Researcher: The starting design is a 94-residue minibinder against an Hpt domain-containing protein from Lentihominibacter, possibly just one domain of it.
Target: MEYIWSEPNAEQNASTSICDVDQGIRNMGNNPDLFRKHFNKFKENSGKIVRELDKHISNSDYSNASILCHSIKGLSGMLGLTTLHLHMKDAEYFFHELAQQLEHAPDALIHAHKHVQKITHQLVIDLGQVCETEF
Starting binder: SDIKELIELMEKALKQLIELQKKAPNTKIGKEIKQMIDKLEAFIDALKGEEENEEEIEDMREMAKDIARIIRAILRSPLFKKMIKQQAEEEEKQ
How does it sit?

Modeller: The structures and binding outcomes here all come from computer prediction, not measurement. The binder lays its second and third helices across a mostly helical surface. Its L40, F43, M60, M63 and I67 gather around the target's L75 and M78, while its E55, E62 and D66 pair with target lysines. Whenever we discuss a mutation, the changed residue is the binder's and the partners it touches are the target's.

Researcher: Take D59V with F80S. D59 hydrogen-bonds to H38 and touches K41, and F80 rests on W5. Does predicted binding drop?

Modeller: No, it holds steady, and the starting design remains the parent, the best so far on which mutations are made. V59 trades the hydrogen bond for contact with N45 and L75, while S80 only grazes W5. Gains and losses may cancel.

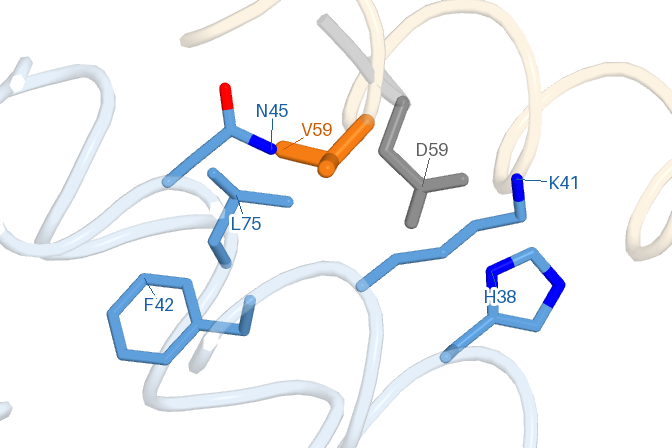
D59V near target H38, K41, N45 and L75, with the old side chain gray, the new one orange and target residues blue. The close-ups each come from a single predicted structure, whose polar contacts are dashed; the text counts only contacts that most of the models share.

Researcher: Next come K39R, N53G and E58K. K39 lies against G77, N53 touches I67 and hydrogen-bonds to S71, and E58 grazes N45. Is this a stronger partner than the parent?

Modeller: No, it is predicted to be weaker. R39 adds N27 and a hydrogen bond to H85, but G53 and K58 hold nothing. Losing the loop's grip at 53 may outweigh what arginine adds.

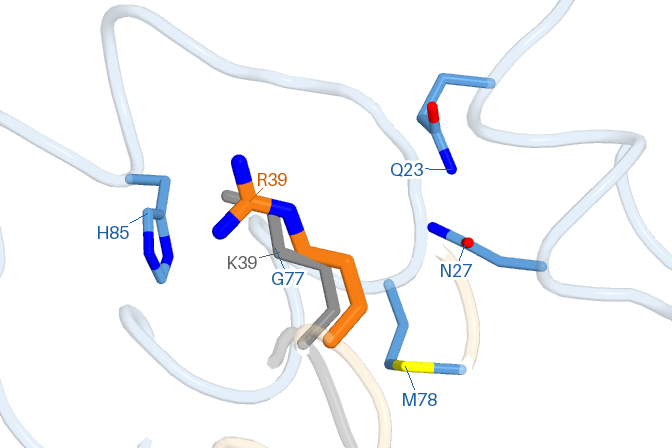
K39R beside target N27, G77 and H85.

Researcher: E62 forms a salt bridge with K37 and touches H38, and R69 rests on Y3. Explain what E62Y with R69K does.

Modeller: It severely impairs predicted binding. The binder shifts, Y62 only brushes H38, and K69 lets go of Y3. Removing an acid that faces a lysine plausibly contributes.

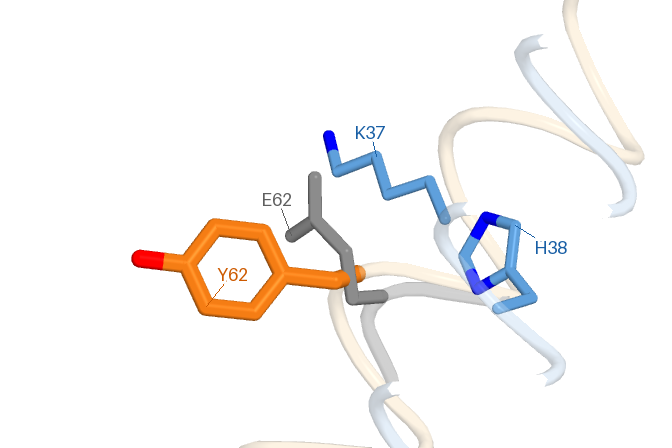
E62Y beside target K37 and H38.

Researcher: What happens with A46P, D59N and A73V? A46 touches H70 and S71, with a backbone hydrogen bond to H70. D59 bonds to H38, and A73 touches Y3.

Modeller: Predicted binding deteriorates sharply. The binder moves, N59 and V73 make little or no contact, and binder residues 45 and 46 both lose their backbone bonds to H70. Proline may distort that stretch of helix.

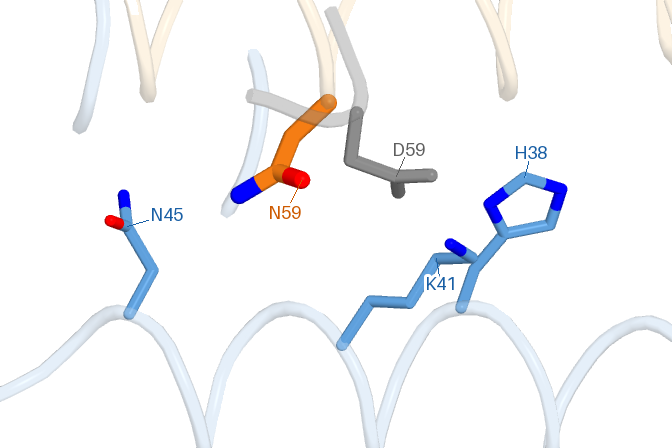
D59N among target H38, K41 and N45.

Researcher: Judge E32M, M60F and S77T, where E32 touches R26, M60 touches L75 and S77 grazes W5. Does binding drop?

Modeller: Yes, the prediction drops. M32 adds W5 and P8, and F60 adds S71, but T77 touches nothing and the binder's D66 and R69 lose their links to Y3. Larger side chains may gain contact locally while unsettling the fit elsewhere.

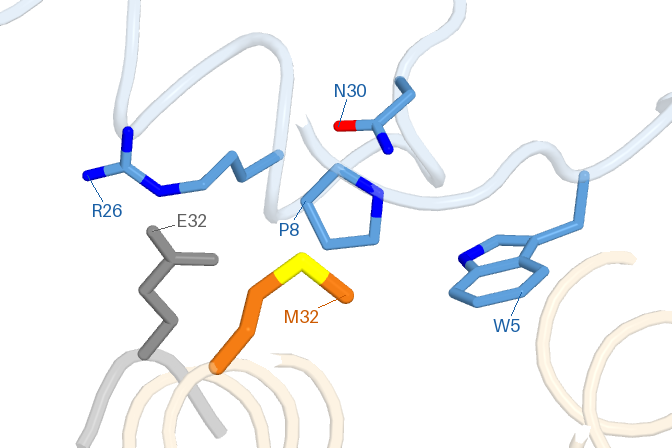
E32M near target W5, P8 and R26.

Researcher: Do E32R, Q35K, L40N and E62R make a stronger partner? E32 and, faintly, Q35 meet R26, L40 sits on M78, and E62 pairs with K37.

Modeller: No, a far weaker one is predicted, with no reliable placement on the target. Positive charges aimed at R26 and K37 should be repelled, and asparagine is a poor match for methionine. Any of these could be responsible.

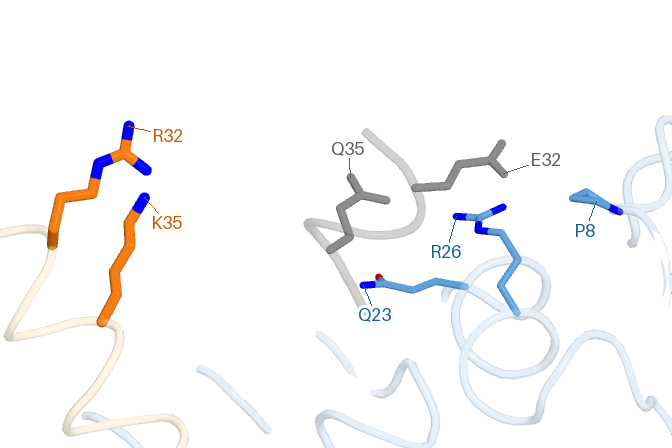
E32R and Q35K, overlaid on the parent's pose, near target Q23 and R26.

Researcher: Explain the effect of M36L, E55Y and R69M. M36 touches N27 and R69 touches Y3. E55 forms a salt bridge with K48 but sits near the target's like-charged E52.

Modeller: Modelled binding is badly impaired. L36 only skims N27 and M78, and neither Y55 nor M69 finds a lasting partner. Contacts are given up with little in return, though the blame can't be assigned to one mutation.

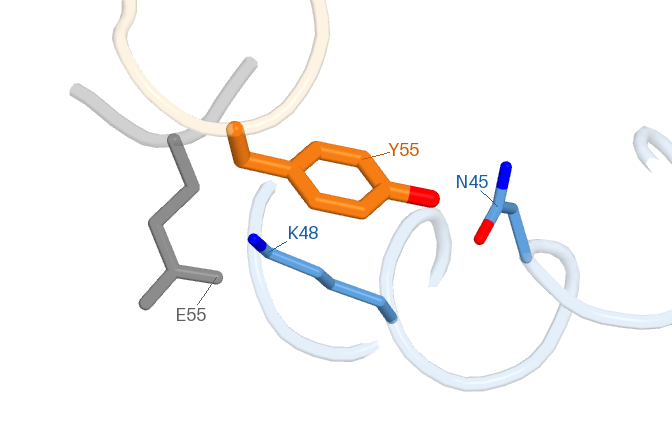
E55Y near target N45 and K48, with the old binder overlaid on the new pose.

Researcher: What happens with E55F and I70G? E55 again starts between K48 and the target's E52, and I70 touches Y3, M28, G29 and L34.

Modeller: Predicted binding improves, and this design becomes the parent. F55 settles against N45, I49, L68 and L75, G70 just brushes G29, and the binder's E32 gains a salt bridge with R26. The ring probably suits this largely nonpolar patch. Tyrosine's hydroxyl may have been harder to bury, but the accompanying mutations differed.

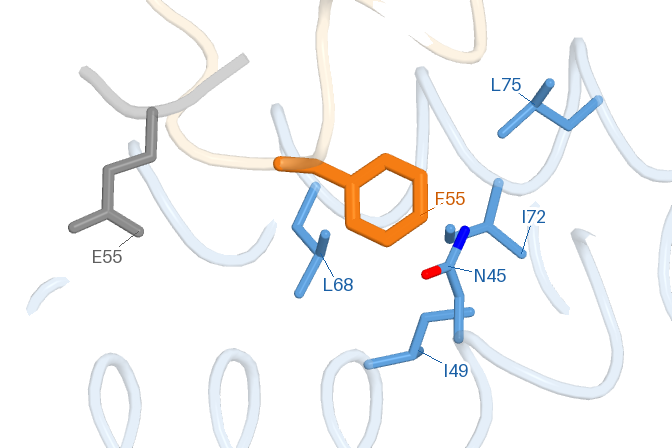
E55F among target N45, I49, L68 and L75, with the old binder overlaid on the new pose.

Researcher: On that parent, judge I33L, K39A, D45S and I74M. I33 touches W5, and I74 touches W5 and G29. K39 bonds to Q23 and lies along G77 and H85, and D45's backbone bonds to H70. Does binding drop?

Modeller: No, it holds steady in the prediction, so the parent stays. L33 loses W5, but A39 meets M78, S45 still bonds to H70, and M74 keeps both partners. These positions seem fairly tolerant.

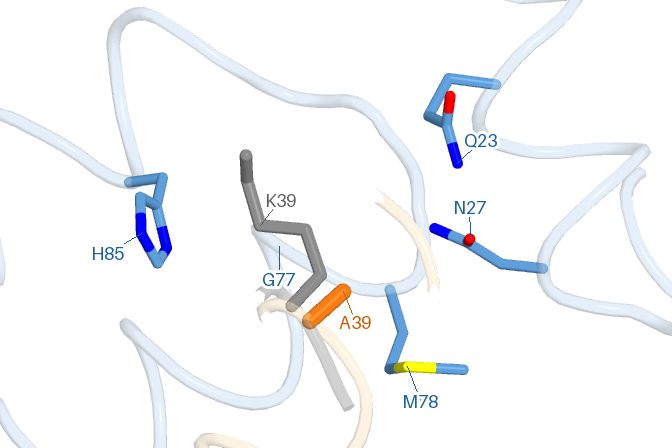
K39A near target Q23, G77, M78 and H85.

Researcher: Do Q35N, A46V and E52K give a stronger partner? Q35 touches Q23 and hydrogen-bonds to R26, A46 sits against H70, and the binder's E52 grazes N64 and I67.

Modeller: No, a weaker one is expected. N35 keeps only Q23, and K52 touches nothing. V46 meets H70 and S71, but the backbone bonds to H70 vanish, as they did with proline. That spot may have room only for something small.

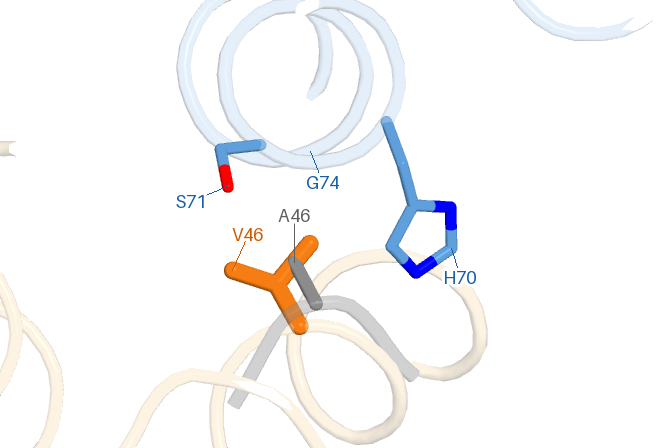
A46V beside target H70, S71 and G74.

Researcher: Explain what Q35E, D59L, I71L and I74M do. Q35 bonds to R26, D59 now bonds to N45, I71 has no regular partner, and I74 touches W5 and G29.

Modeller: They enhance predicted binding, and all four pass into the new parent. E35 forms a salt bridge with R26, despite the target's D20 nearby, and L59 lies against K41, N45 and L75. L71 brushes R26, N27 and G29, while M74 keeps only G29. The charge pair and the nonpolar cover for L75 are plausible reasons, though neither is isolated.

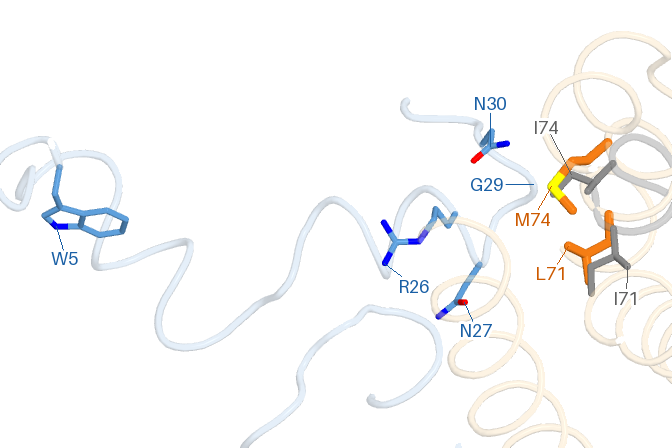
I74M and I71L near target W5, R26, N27 and G29.

Researcher: What happens with E32Q and M74Q? E32 has its salt bridge to R26, and M74 touches G29.

Modeller: Predicted binding stays level, and the parent is kept. Q32 still touches R26, and both glutamines reach W5. The salt bridge may be dispensable because the binder's E35 also pairs with R26.

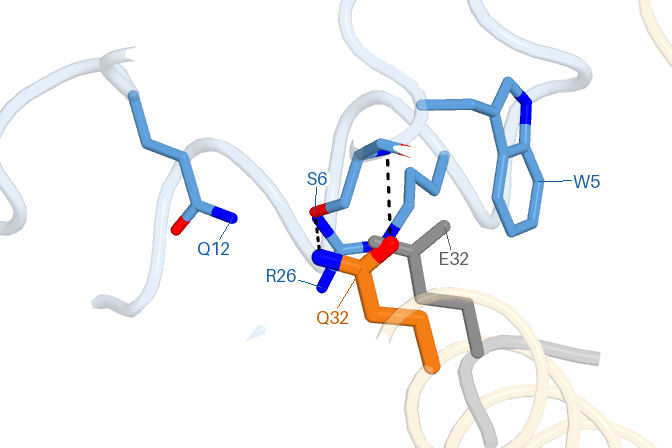
E32Q near target W5 and R26.

Researcher: Judge L40E, F55L, D66E and I67R. L40 touches M78, I67 touches M28 and M78, and F55 lies on K48 and I49. D66 touches L34, pairs with K37 and bonds to H38. Does binding drop?

Modeller: Yes, steeply in the prediction, and no dependable binding arrangement emerges. Charges at 40 and 67 would be costly to bury against the target's methionines. That could mask whatever the two milder mutations do.

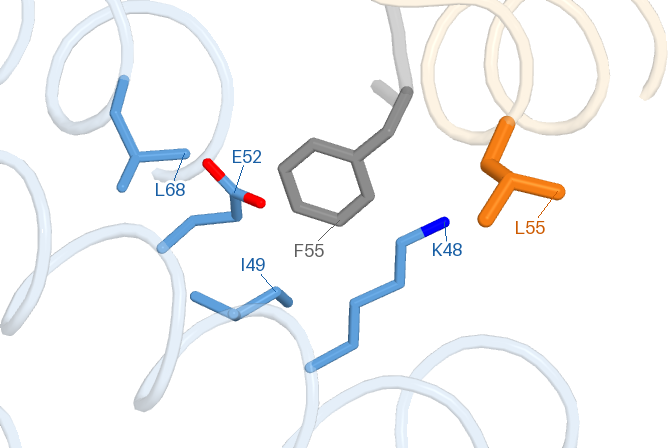
F55L, overlaid on the parent's pose, near target K48, I49 and L68.

Researcher: Do L59T, G70H and M74N make a stronger partner? L59 covers K41, N45 and L75, G70 skims M28 and G29, and M74 touches G29.

Modeller: No, a weaker one is predicted. H70 in the binder reaches the target's L34, and N74 hydrogen-bonds to W5, but T59 retains only a faint touch on N45. The new contacts at the edge may not repay uncovering L75.

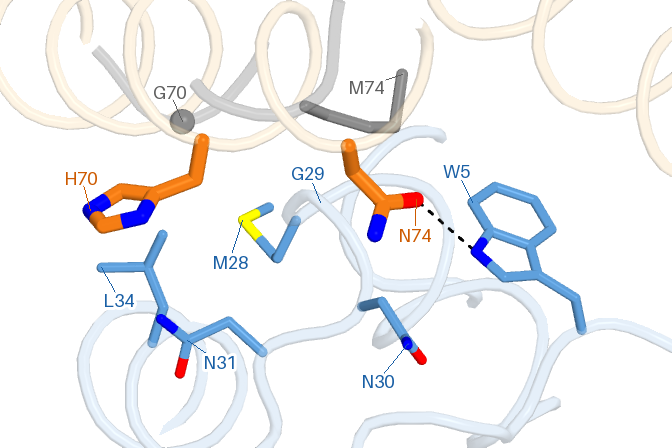
M74N and G70H near target W5, G29 and L34.

Researcher: Explain the effect of K39A with E62D. K39 meets Q23, G77 and H85, while E62 now only grazes H38 and K41.

Modeller: Modelled binding is essentially unchanged, so neither is kept. A39 again finds M78, and D62 touches H38 and forms a salt bridge with K41. These may offset the lysine's lost contacts.

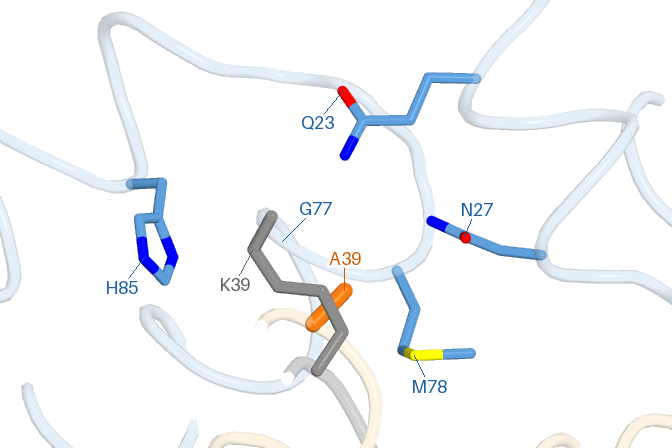
K39A beside target Q23, G77, M78 and H85.

Researcher: What happens with K39E and L71A? K39 has those same partners, and L71 brushes R26, N27 and G29.

Modeller: Predicted binding deteriorates greatly. E39 keeps only G77, A71 touches nothing, and the binder's L40 and I67 slip off M78 and M28. Since designs with alanine at 39 held level, losing lysine alone is an unlikely cause. The acid may be unwelcome, or L71 may support the binder's own fold.

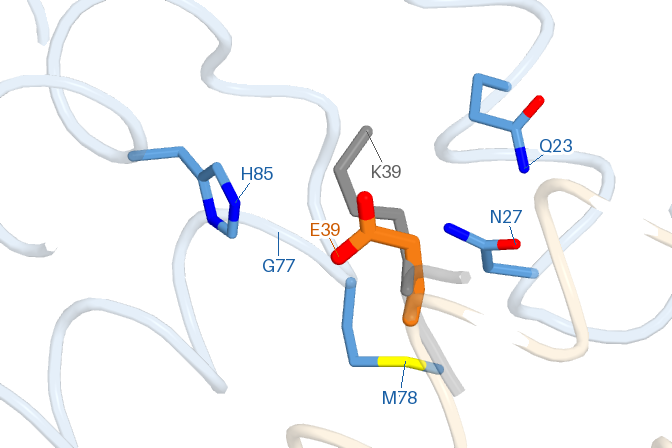
K39E near target Q23, G77 and H85.

Researcher: Judge M63N with D66H. M63 nestles among M28, H38, L75, M78 and L79, and D66 engages L34, K37 and H38. Does binding drop?

Modeller: Yes, the predicted drop is large, and the binder has no trustworthy position. A short polar residue would fill that greasy pocket poorly, and histidine cannot replace an acid opposite K37. Either loss could matter.

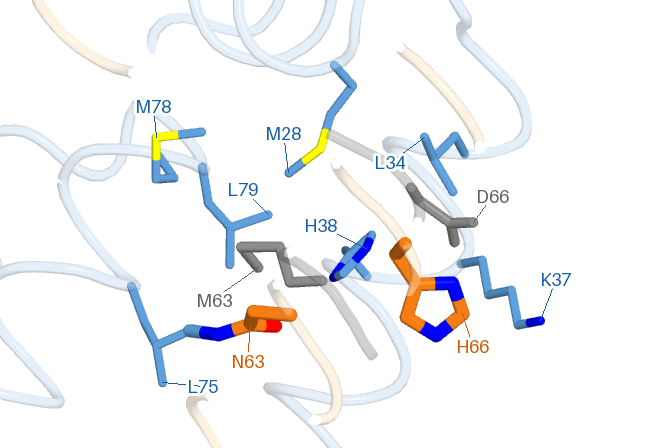
M63N and D66H amid target M28, K37, H38, L75 and M78.

Researcher: Do M36L, E52D and E56I give a stronger partner? M36 touches R26, the binder's E52 has no lasting contact, and E56 lies against L68 and S71.

Modeller: Yes, a stronger one is predicted, and it becomes the parent. L36 touches N27, D52 stays free, and I56 rests on L68, while the binder's N53 gains a hydrogen bond to the target's E52. Isoleucine probably suits L68 better than an acid does. M36L also appeared in a much weaker design, so its own effect is unclear.

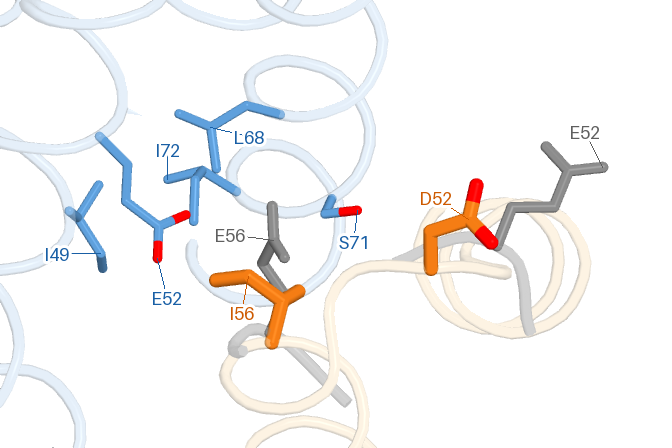
E56I and E52D near target I49, E52, L68 and S71.

Researcher: Explain what E50D, F55H and M74F do. E50 hydrogen-bonds to S71, F55 spans N45, K48, I49 and the target's E52, and M74 touches G29.

Modeller: They impair predicted binding. D50 keeps the S71 bond and adds I67, and F74 adds N30, but H55 holds only K48. The smaller, more polar ring probably covers that patch less well.

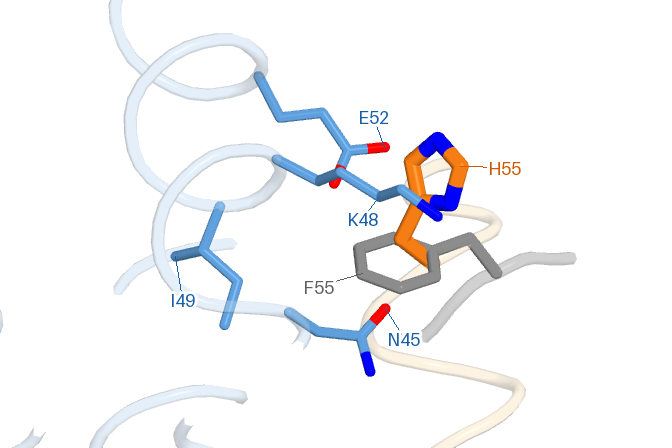
F55H beside target N45, K48, I49 and E52.

Researcher: Which design is best overall, and what does this target want?

Modeller: The best carries Q35E, M36L, E52D, E55F, E56I, D59L, I70G, I71L and I74M. It is predicted to bind far better than the start, with a confidently modelled interface.
Final binder: SDIKELIELMEKALKQLIELQKKAPNTKIGKEIKELIDKLEAFIDALKGEEDNEFIIELMREMAKDIARGLRAMLRSPLFKKMIKQQAEEEEKQ

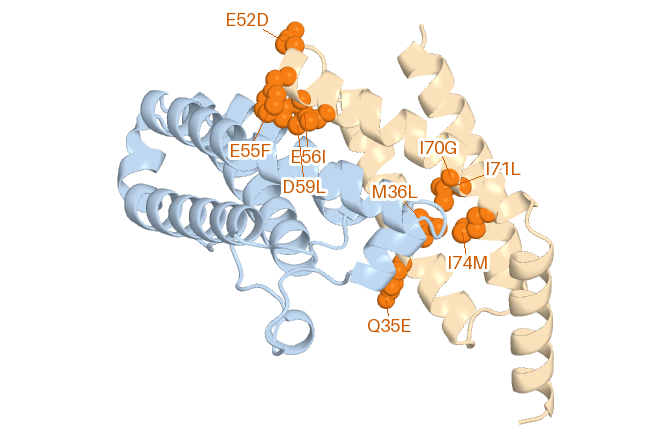
The final complex, with the target pale blue, the binder pale orange and side chains that differ from the start as orange spheres.

Modeller: The predictions favor a nonpolar core, with the binder's L40, F43, M60, M63 and I67 over the target's M28, L75, M78 and L79. They favor extending it with phenylalanine at 55, isoleucine at 56 and leucine at 59, toward the target's I49, L68 and L75. Around the rim, they favor acids facing positive target residues: binder 35 and, less crucially, 32 opposite R26, and 66 opposite K37. Binder position 46 seems best kept small against the target's H70, while 74 tolerates some variety.

Because mutations came in groups, the warnings are inferences too. The predictions argue against polar or charged residues at binder 40, 63 and 67, positive charges facing the target's R26 or K37, an acid at binder 39, and proline or valine at 46.